# Substitutions in an antibody Fv against ribosomal protein eL30

The target was large ribosomal subunit protein eL30: MAPKTNKSADSINARLALVMKSGKYNIGYNSTLNSLRSGKSKLVIISSNCPPLKKSELEYYAMLSQTQVHHFSGTNRELGNACGKYFSICTLGITDAGDSDIIPSH

The starting Fv, numbered sequentially along each chain, was: VH: QVQLVQSGAEVKKPGASVKVSCKASGYTSTNYIMNWMRQAPGQGLEWMGWIRSGTGIATYADKFQGRVTFTLDTSISTAYMELSRLRSDDTAVYYCARFDLPLDDRGDYWGQGTLVTVSS VL: DVVMTQSPLSLPVTLGQPASISCRSSQSLEDEDGDSILHWYLQKPGQSPQLLIYLASNRASGVPDRFSGSGSGTDFTLKISRVEAEDVGVYYCMQLMEEPHTFGQGTKLEIK

None of these binders was made or assayed, and all structures and binding effects were computed.

## Trial 1. Heavy Y27L and light M97V/H101L

The heavy Y27L, light M97V/H101L form was predicted to grip the target far less tightly than the starting design. Light Met97 had rested against target Phe87 and light His101 against target Tyr86, while heavy Tyr27 had no stable contact. The variant could not be placed reliably. Reshaping the pocket around these two aromatic loop residues may have been responsible. The starting design remained the current lead.

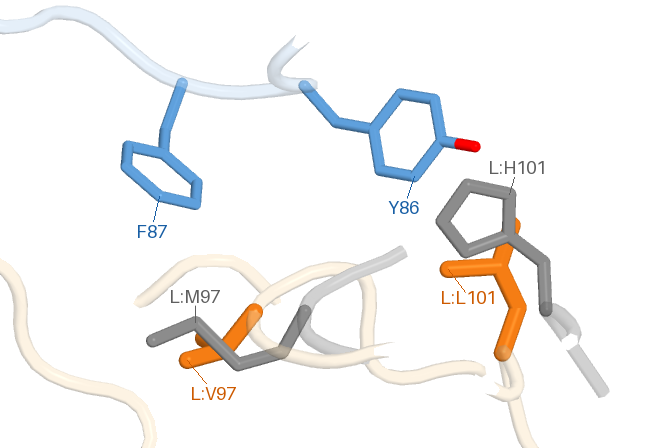
Light M97V/H101L beside target Tyr86 and Phe87, with old side chains gray, new ones orange and target residues blue. Throughout, dashed lines are the polar contacts of just the one model drawn; the discussion ignores those that don't recur across predictions.

## Trial 2. Heavy T30E/I57T

Heavy T30E/I57T was assessed, and the predicted verdict was roughly neutral. Heavy Ile57 had packed against target Ala17 and Leu18, whereas the smaller threonine only grazed Ala17. Heavy Thr30 had brushed target Lys4 and Thr5, and glutamate found no lasting partner. The thinner packing was apparently tolerated in this combination, but neither substitution was kept.

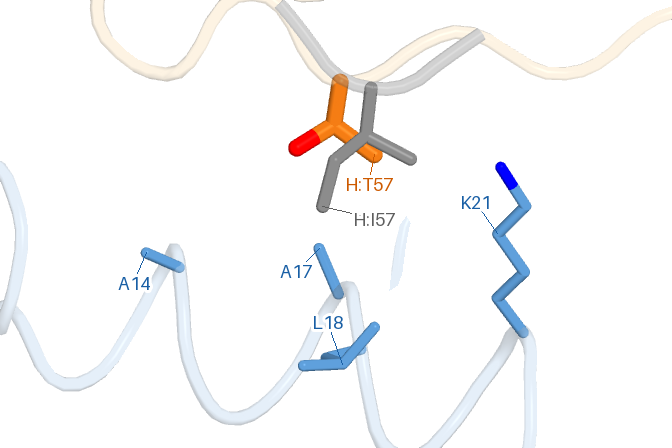
Heavy I57T beside target Ala14, Ala17, Leu18 and Lys21.

## Trial 3. Heavy Y27K and light I37H

Predicted affinity for the heavy Y27K, light I37H variant went down. Light Ile37 had offered a nonpolar surface to target Phe87, a role that the more polar histidine may have filled poorly. No dependable model of the complex emerged, however, and an indirect effect of losing heavy Tyr27 could not be excluded. The current lead stood.

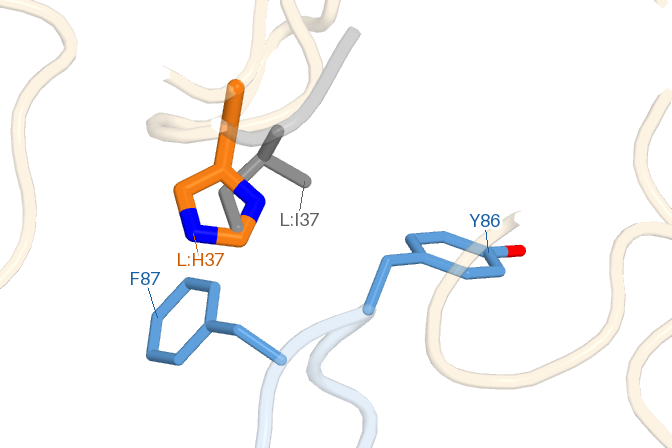
Light I37H beside target Tyr86 and Phe87.

## Trial 4. Heavy Y27I and light L96F

The binder was changed by heavy Y27I and light L96F, and predicted binding was impaired. Light Leu96 had lain against target Tyr86, where a bulky, rigid ring may have fitted badly, although the variant's position was too uncertain to tell. Every replacement of heavy Tyr27 had accompanied a change at a light chain contact, so their effects could not be separated. Both substitutions were dropped.

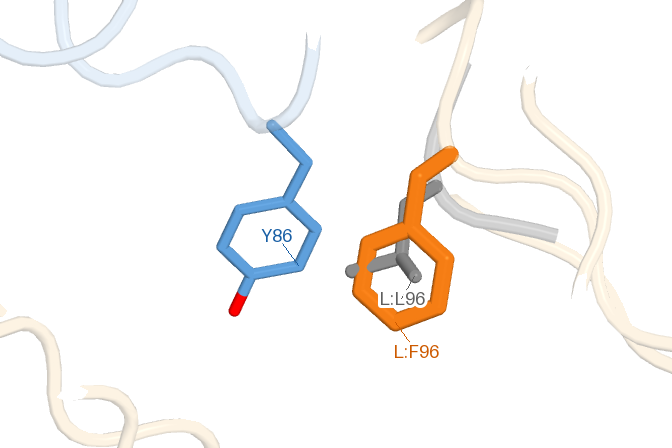
Light L96F beside target Tyr86.

## Trial 5. Heavy N31D and light L96K

The heavy N31D, light L96K form was predicted to hold the target far more tightly. Heavy Asn31 had only skimmed target Asp10 and Asn13, whereas aspartate, a good acceptor, formed a hydrogen bond to Asn13. Light Lys96 preserved leucine's packing against target Tyr86, plausibly through its long hydrocarbon stem. Either substitution could have supplied the gain, and both entered the current lead.

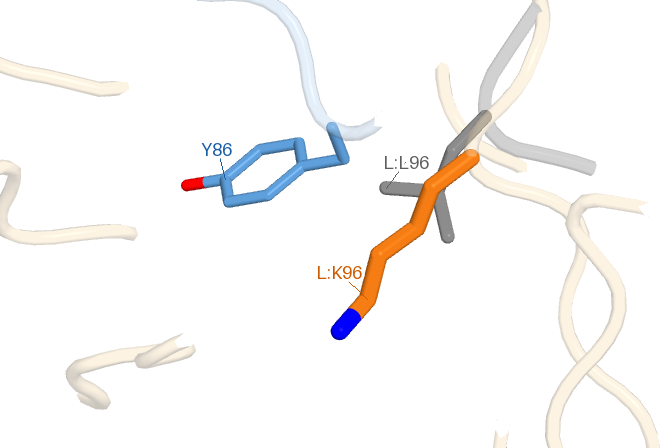
Light L96K beside target Tyr86.

## Trial 6. Heavy I57L and light E32R

For heavy I57L with light E32R, the computed verdict was a large loss. Light Glu32 had packed against target Gly28 and Tyr29 and hydrogen-bonded to the backbone of Tyr29 and Asn30. An arginine side chain cannot accept such bonds as a carboxylate does. This seemed a likelier cause than the conservative change at heavy Ile57, which had touched target Ala17, Leu18 and Lys21, but no reliable complex was available to check. The pair was discarded.

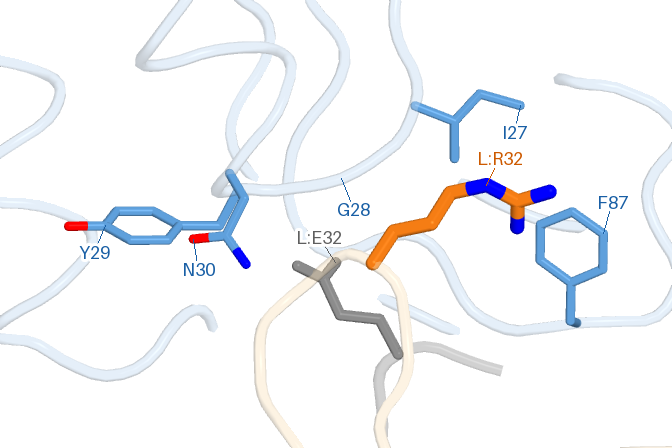
Light E32R beside target Gly28, Tyr29 and Asn30.

## Trial 7. Heavy D31T/I57W and light I37L

Predicted affinity for the heavy D31T/I57W, light I37L variant fell sharply. Heavy Thr31 lacked the hydrogen bond to target Asn13. Heavy Trp57 gave up target Leu18 and reached Met20, Cys83 and Gly84, while light Leu37 touched target Tyr86 as well as Phe87. Elsewhere, light Glu32 stopped packing against target Tyr29. The broader contacts apparently did not compensate for the specific ones lost, and the current lead was retained.

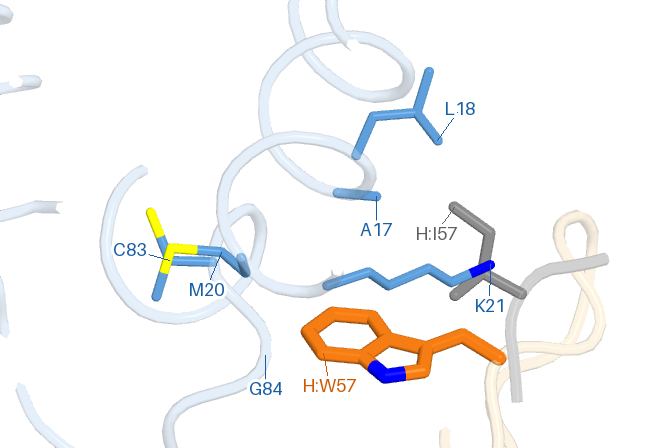
Heavy I57W among target Ala17, Leu18, Met20, Lys21, Cys83 and Gly84.

## Trial 8. Heavy I57D and light D31Y

Heavy I57D and light D31Y were introduced, and severe impairment of modelled binding followed. Heavy Asp57 formed a salt bridge with target Lys21 but lost isoleucine's packing against Ala17 and Leu18. Light Tyr31 kept aspartate's contact with target Phe87 and added Ile27, and the binder shifted position. The salt bridge may have been a poor exchange for nonpolar packing, or the larger tyrosine may have displaced the binder. Neither was kept.

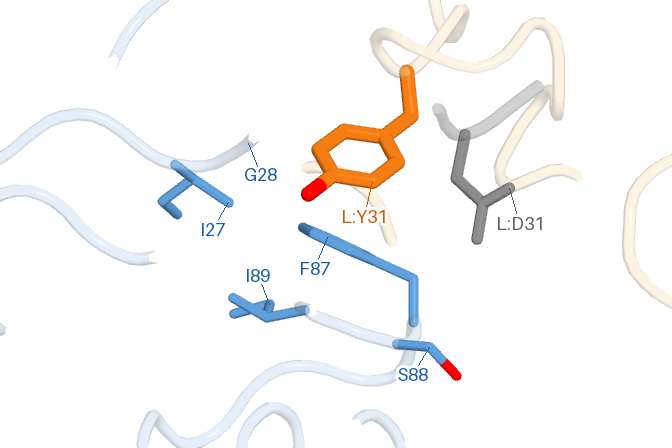
Light D31Y beside target Ile27, Phe87 and Ser88.

## Trial 9. Heavy R52K and light E32K

The heavy R52K, light E32K form was expected to grip the target far less tightly. Heavy Arg52 had hydrogen-bonded to the side chain of target Asn81 and the backbone of Asn81 and Ala82. Lysine kept the charge but lacked the broad guanidinium group suited to bridging these acceptors. Light Lys32 also removed the carboxylate facing the target backbone. Both explanations remained tentative because the variant had no well-defined placement, and it was set aside.

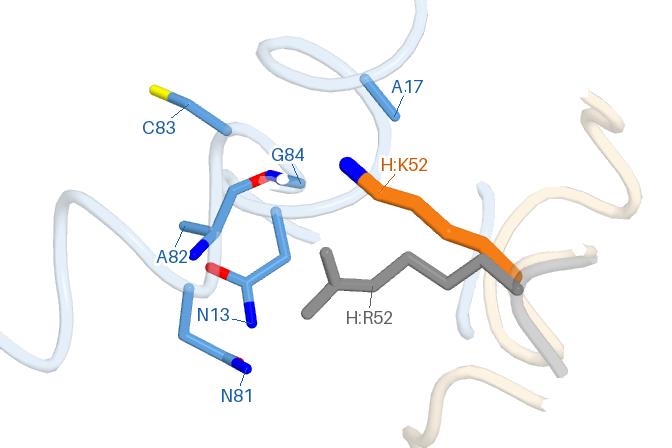
Heavy R52K, with the variant superimposed on the earlier design's pose, near target Asn81, Ala82 and Gly84.

## Trial 10. Heavy R52H and light D33I

Heavy R52H with light D33I was evaluated, and the predicted verdict was a large loss. The shorter heavy His52 made no persistent contact, forfeiting the bonds to target Asn81 and Ala82. Light Ile33 exchanged aspartate's hydrogen bond to target Asn76 for packing against Ser88. Removing polar contacts from both chains probably explained the result. The current lead was unchanged.

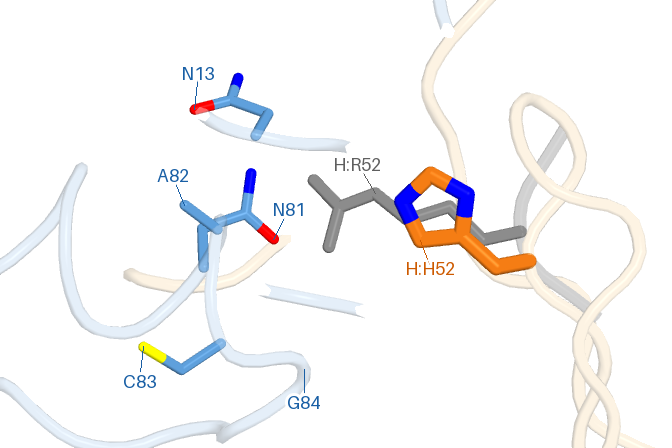
Heavy R52H near target Asn13, Asn81 and Ala82.

## Trial 11. Heavy N35E/F99N and light K96S

Predicted affinity for the heavy N35E/F99N, light K96S variant dropped steeply. All three original residues had engaged target Tyr86, heavy Asn35 by a hydrogen bond, and heavy Phe99 and light Lys96 by packing. The new complex could not be modelled with confidence, but smaller polar side chains and an added negative charge presumably made a poorer pocket for the ring. None was carried forward.

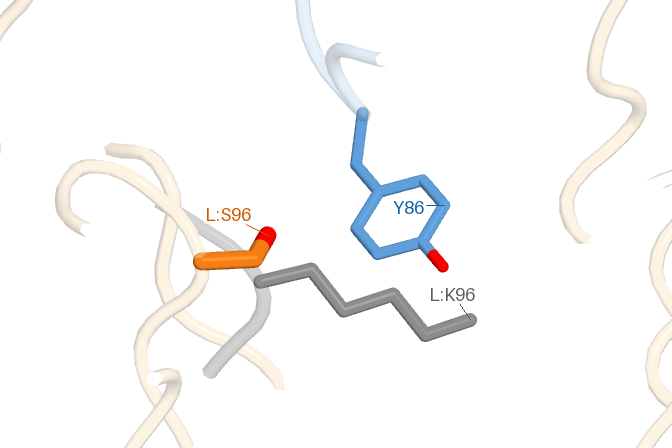
Light K96S beside target Tyr86.

## Trial 12. Heavy P102L and light K96L

The binder was changed by heavy P102L and light K96L, and predicted binding was enhanced. Heavy Pro102 had made no stable contact in the current lead, whereas leucine reached target Tyr86. Light position 96, restored to leucine, still packed against that ring. Light Asp31 and Asp33 gained hydrogen bonds to target Ser88, and light Glu32 bonded to the backbone of target Cys90 while losing its packing against Tyr29. Together the substitutions may have seated the target loop better, and the variant became the current lead.

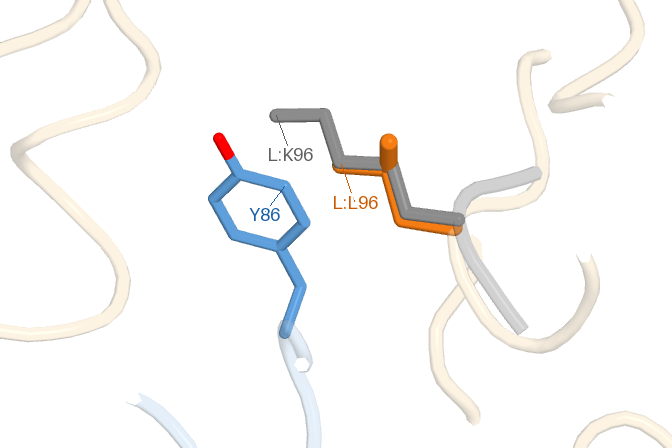
Light K96L beside target Tyr86.

## Trial 13. Heavy G54Q/F99Y

The heavy G54Q/F99Y form was computed to hold the target far less tightly. Heavy Tyr99 kept its packing against target Tyr86 and added a hydrogen bond through its own backbone. Heavy position 54 went from grazing target Ser8 to grazing Asp10 and Asn13. However, heavy Arg52 lost its bond to the side chain of target Asn81, and heavy Leu103 left target Glu78. Replacing glycine may have strained CDR-H2, or the added hydroxyl may have crowded the pocket. Both were dropped.

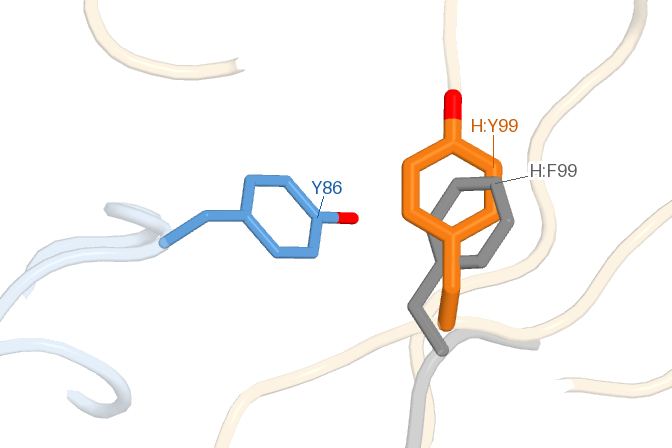
Heavy F99Y beside target Tyr86.

## Trial 14. Heavy I33K/F99L/D105P

For heavy I33K/F99L/D105P, the predicted verdict was a gain. Heavy Ile33 had simply rested against target Gly84, whereas the longer lysine hydrogen-bonded to its backbone and packed against Tyr86. Heavy Leu99 maintained contact with that ring, and heavy position 105 had no lasting contact before or after. Heavy Arg52 traded its bond to the target Asn81 side chain for packing and a backbone bond at Ala82, and heavy Leu102 gained packing against target Arg77. Lysine's dual role was a plausible contributor, though it was not isolated. All three substitutions entered the current lead.

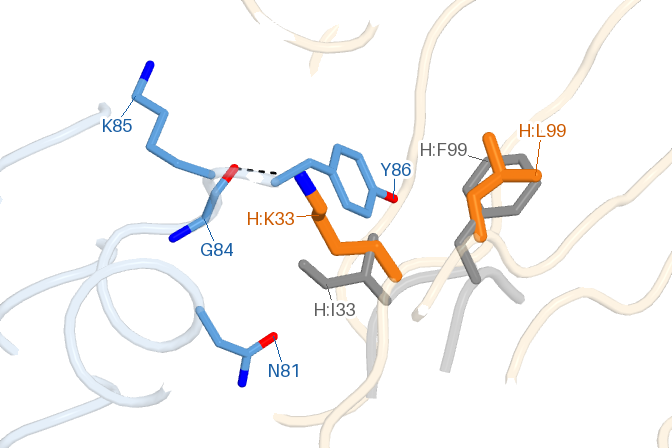
Heavy I33K/F99L beside target Asn81, Gly84, Lys85 and Tyr86.

## Trial 15. Heavy L102T and light M97W

Predicted affinity for the heavy L102T, light M97W variant went down. Heavy Thr102 still touched target Arg77 and gained a bond to the Tyr86 backbone, but lost the hydrogen bond to Arg77 and the packing against Tyr86 and Phe87. Light Trp97 met target Phe87 as methionine had, while light Glu32 stopped packing against target Cys90. Reduced nonpolar cover of the two rings was a possible cause. The current lead was retained.

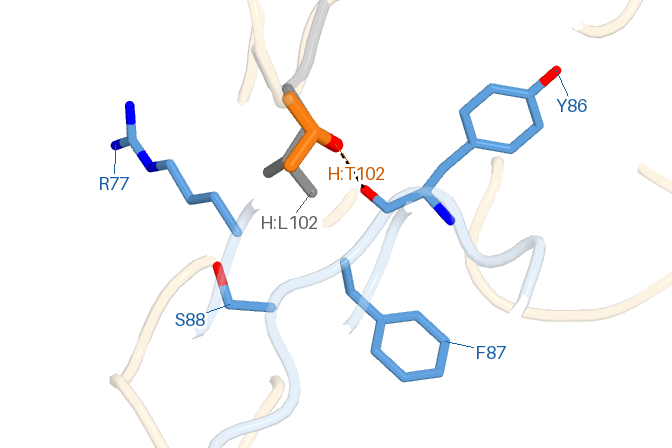
Heavy L102T beside target Arg77, Tyr86, Phe87 and Ser88.

## What the target wants from a binder

The best design came from trial 14 and was predicted to bind far better than the start, with a confidently modelled interface. It carried heavy N31D/I33K/F99L/P102L/D105P and the original light chain.

Its sequence was: VH: QVQLVQSGAEVKKPGASVKVSCKASGYTSTDYKMNWMRQAPGQGLEWMGWIRSGTGIATYADKFQGRVTFTLDTSISTAYMELSRLRSDDTAVYYCARLDLLLDPRGDYWGQGTLVTVSS VL: DVVMTQSPLSLPVTLGQPASISCRSSQSLEDEDGDSILHWYLQKPGQSPQLLIYLASNRASGVPDRFSGSGSGTDFTLKISRVEAEDVGVYYCMQLMEEPHTFGQGTKLEIK

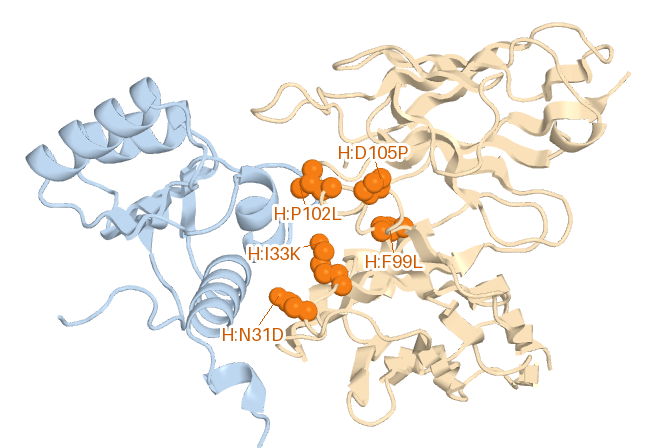
The final complex, with the target pale blue, the binder pale orange and side chains that differ from the start as orange spheres.

The predictions favored a largely nonpolar enclosure for target Tyr86 and Phe87. Leucines at heavy 99, heavy 102 and light 96 lined it, together with light Ile37, Met97 and His101. Heavy Asn35 hydrogen-bonded to the tyrosine, and heavy Lys33 lay against it while reaching the target Gly84 backbone.

Around this core, they favored arginine at heavy 52 for the backbone of target Asn81 and Ala82, and acidic side chains in CDR-L1. Light Asp31, Glu32 and Asp33 together bonded to target Tyr29, Asn76, Ser88 and Cys90, and light Asp35 paired with target Arg77. Heavy Thr55, Ile57 and Leu103 packed against the target's helices, although threonine appeared tolerable at heavy 57. Heavy Asp31 arrived with a large predicted gain, but its bond to target Asn13 was not among the final contacts.

The predictions disfavored variants with a positive charge at light 32, a shorter side chain at heavy 52, tryptophan or aspartate at heavy 57, or small polar residues in place of those packing against target Tyr86. Because every trial combined substitutions, each of these preferences remained an inference.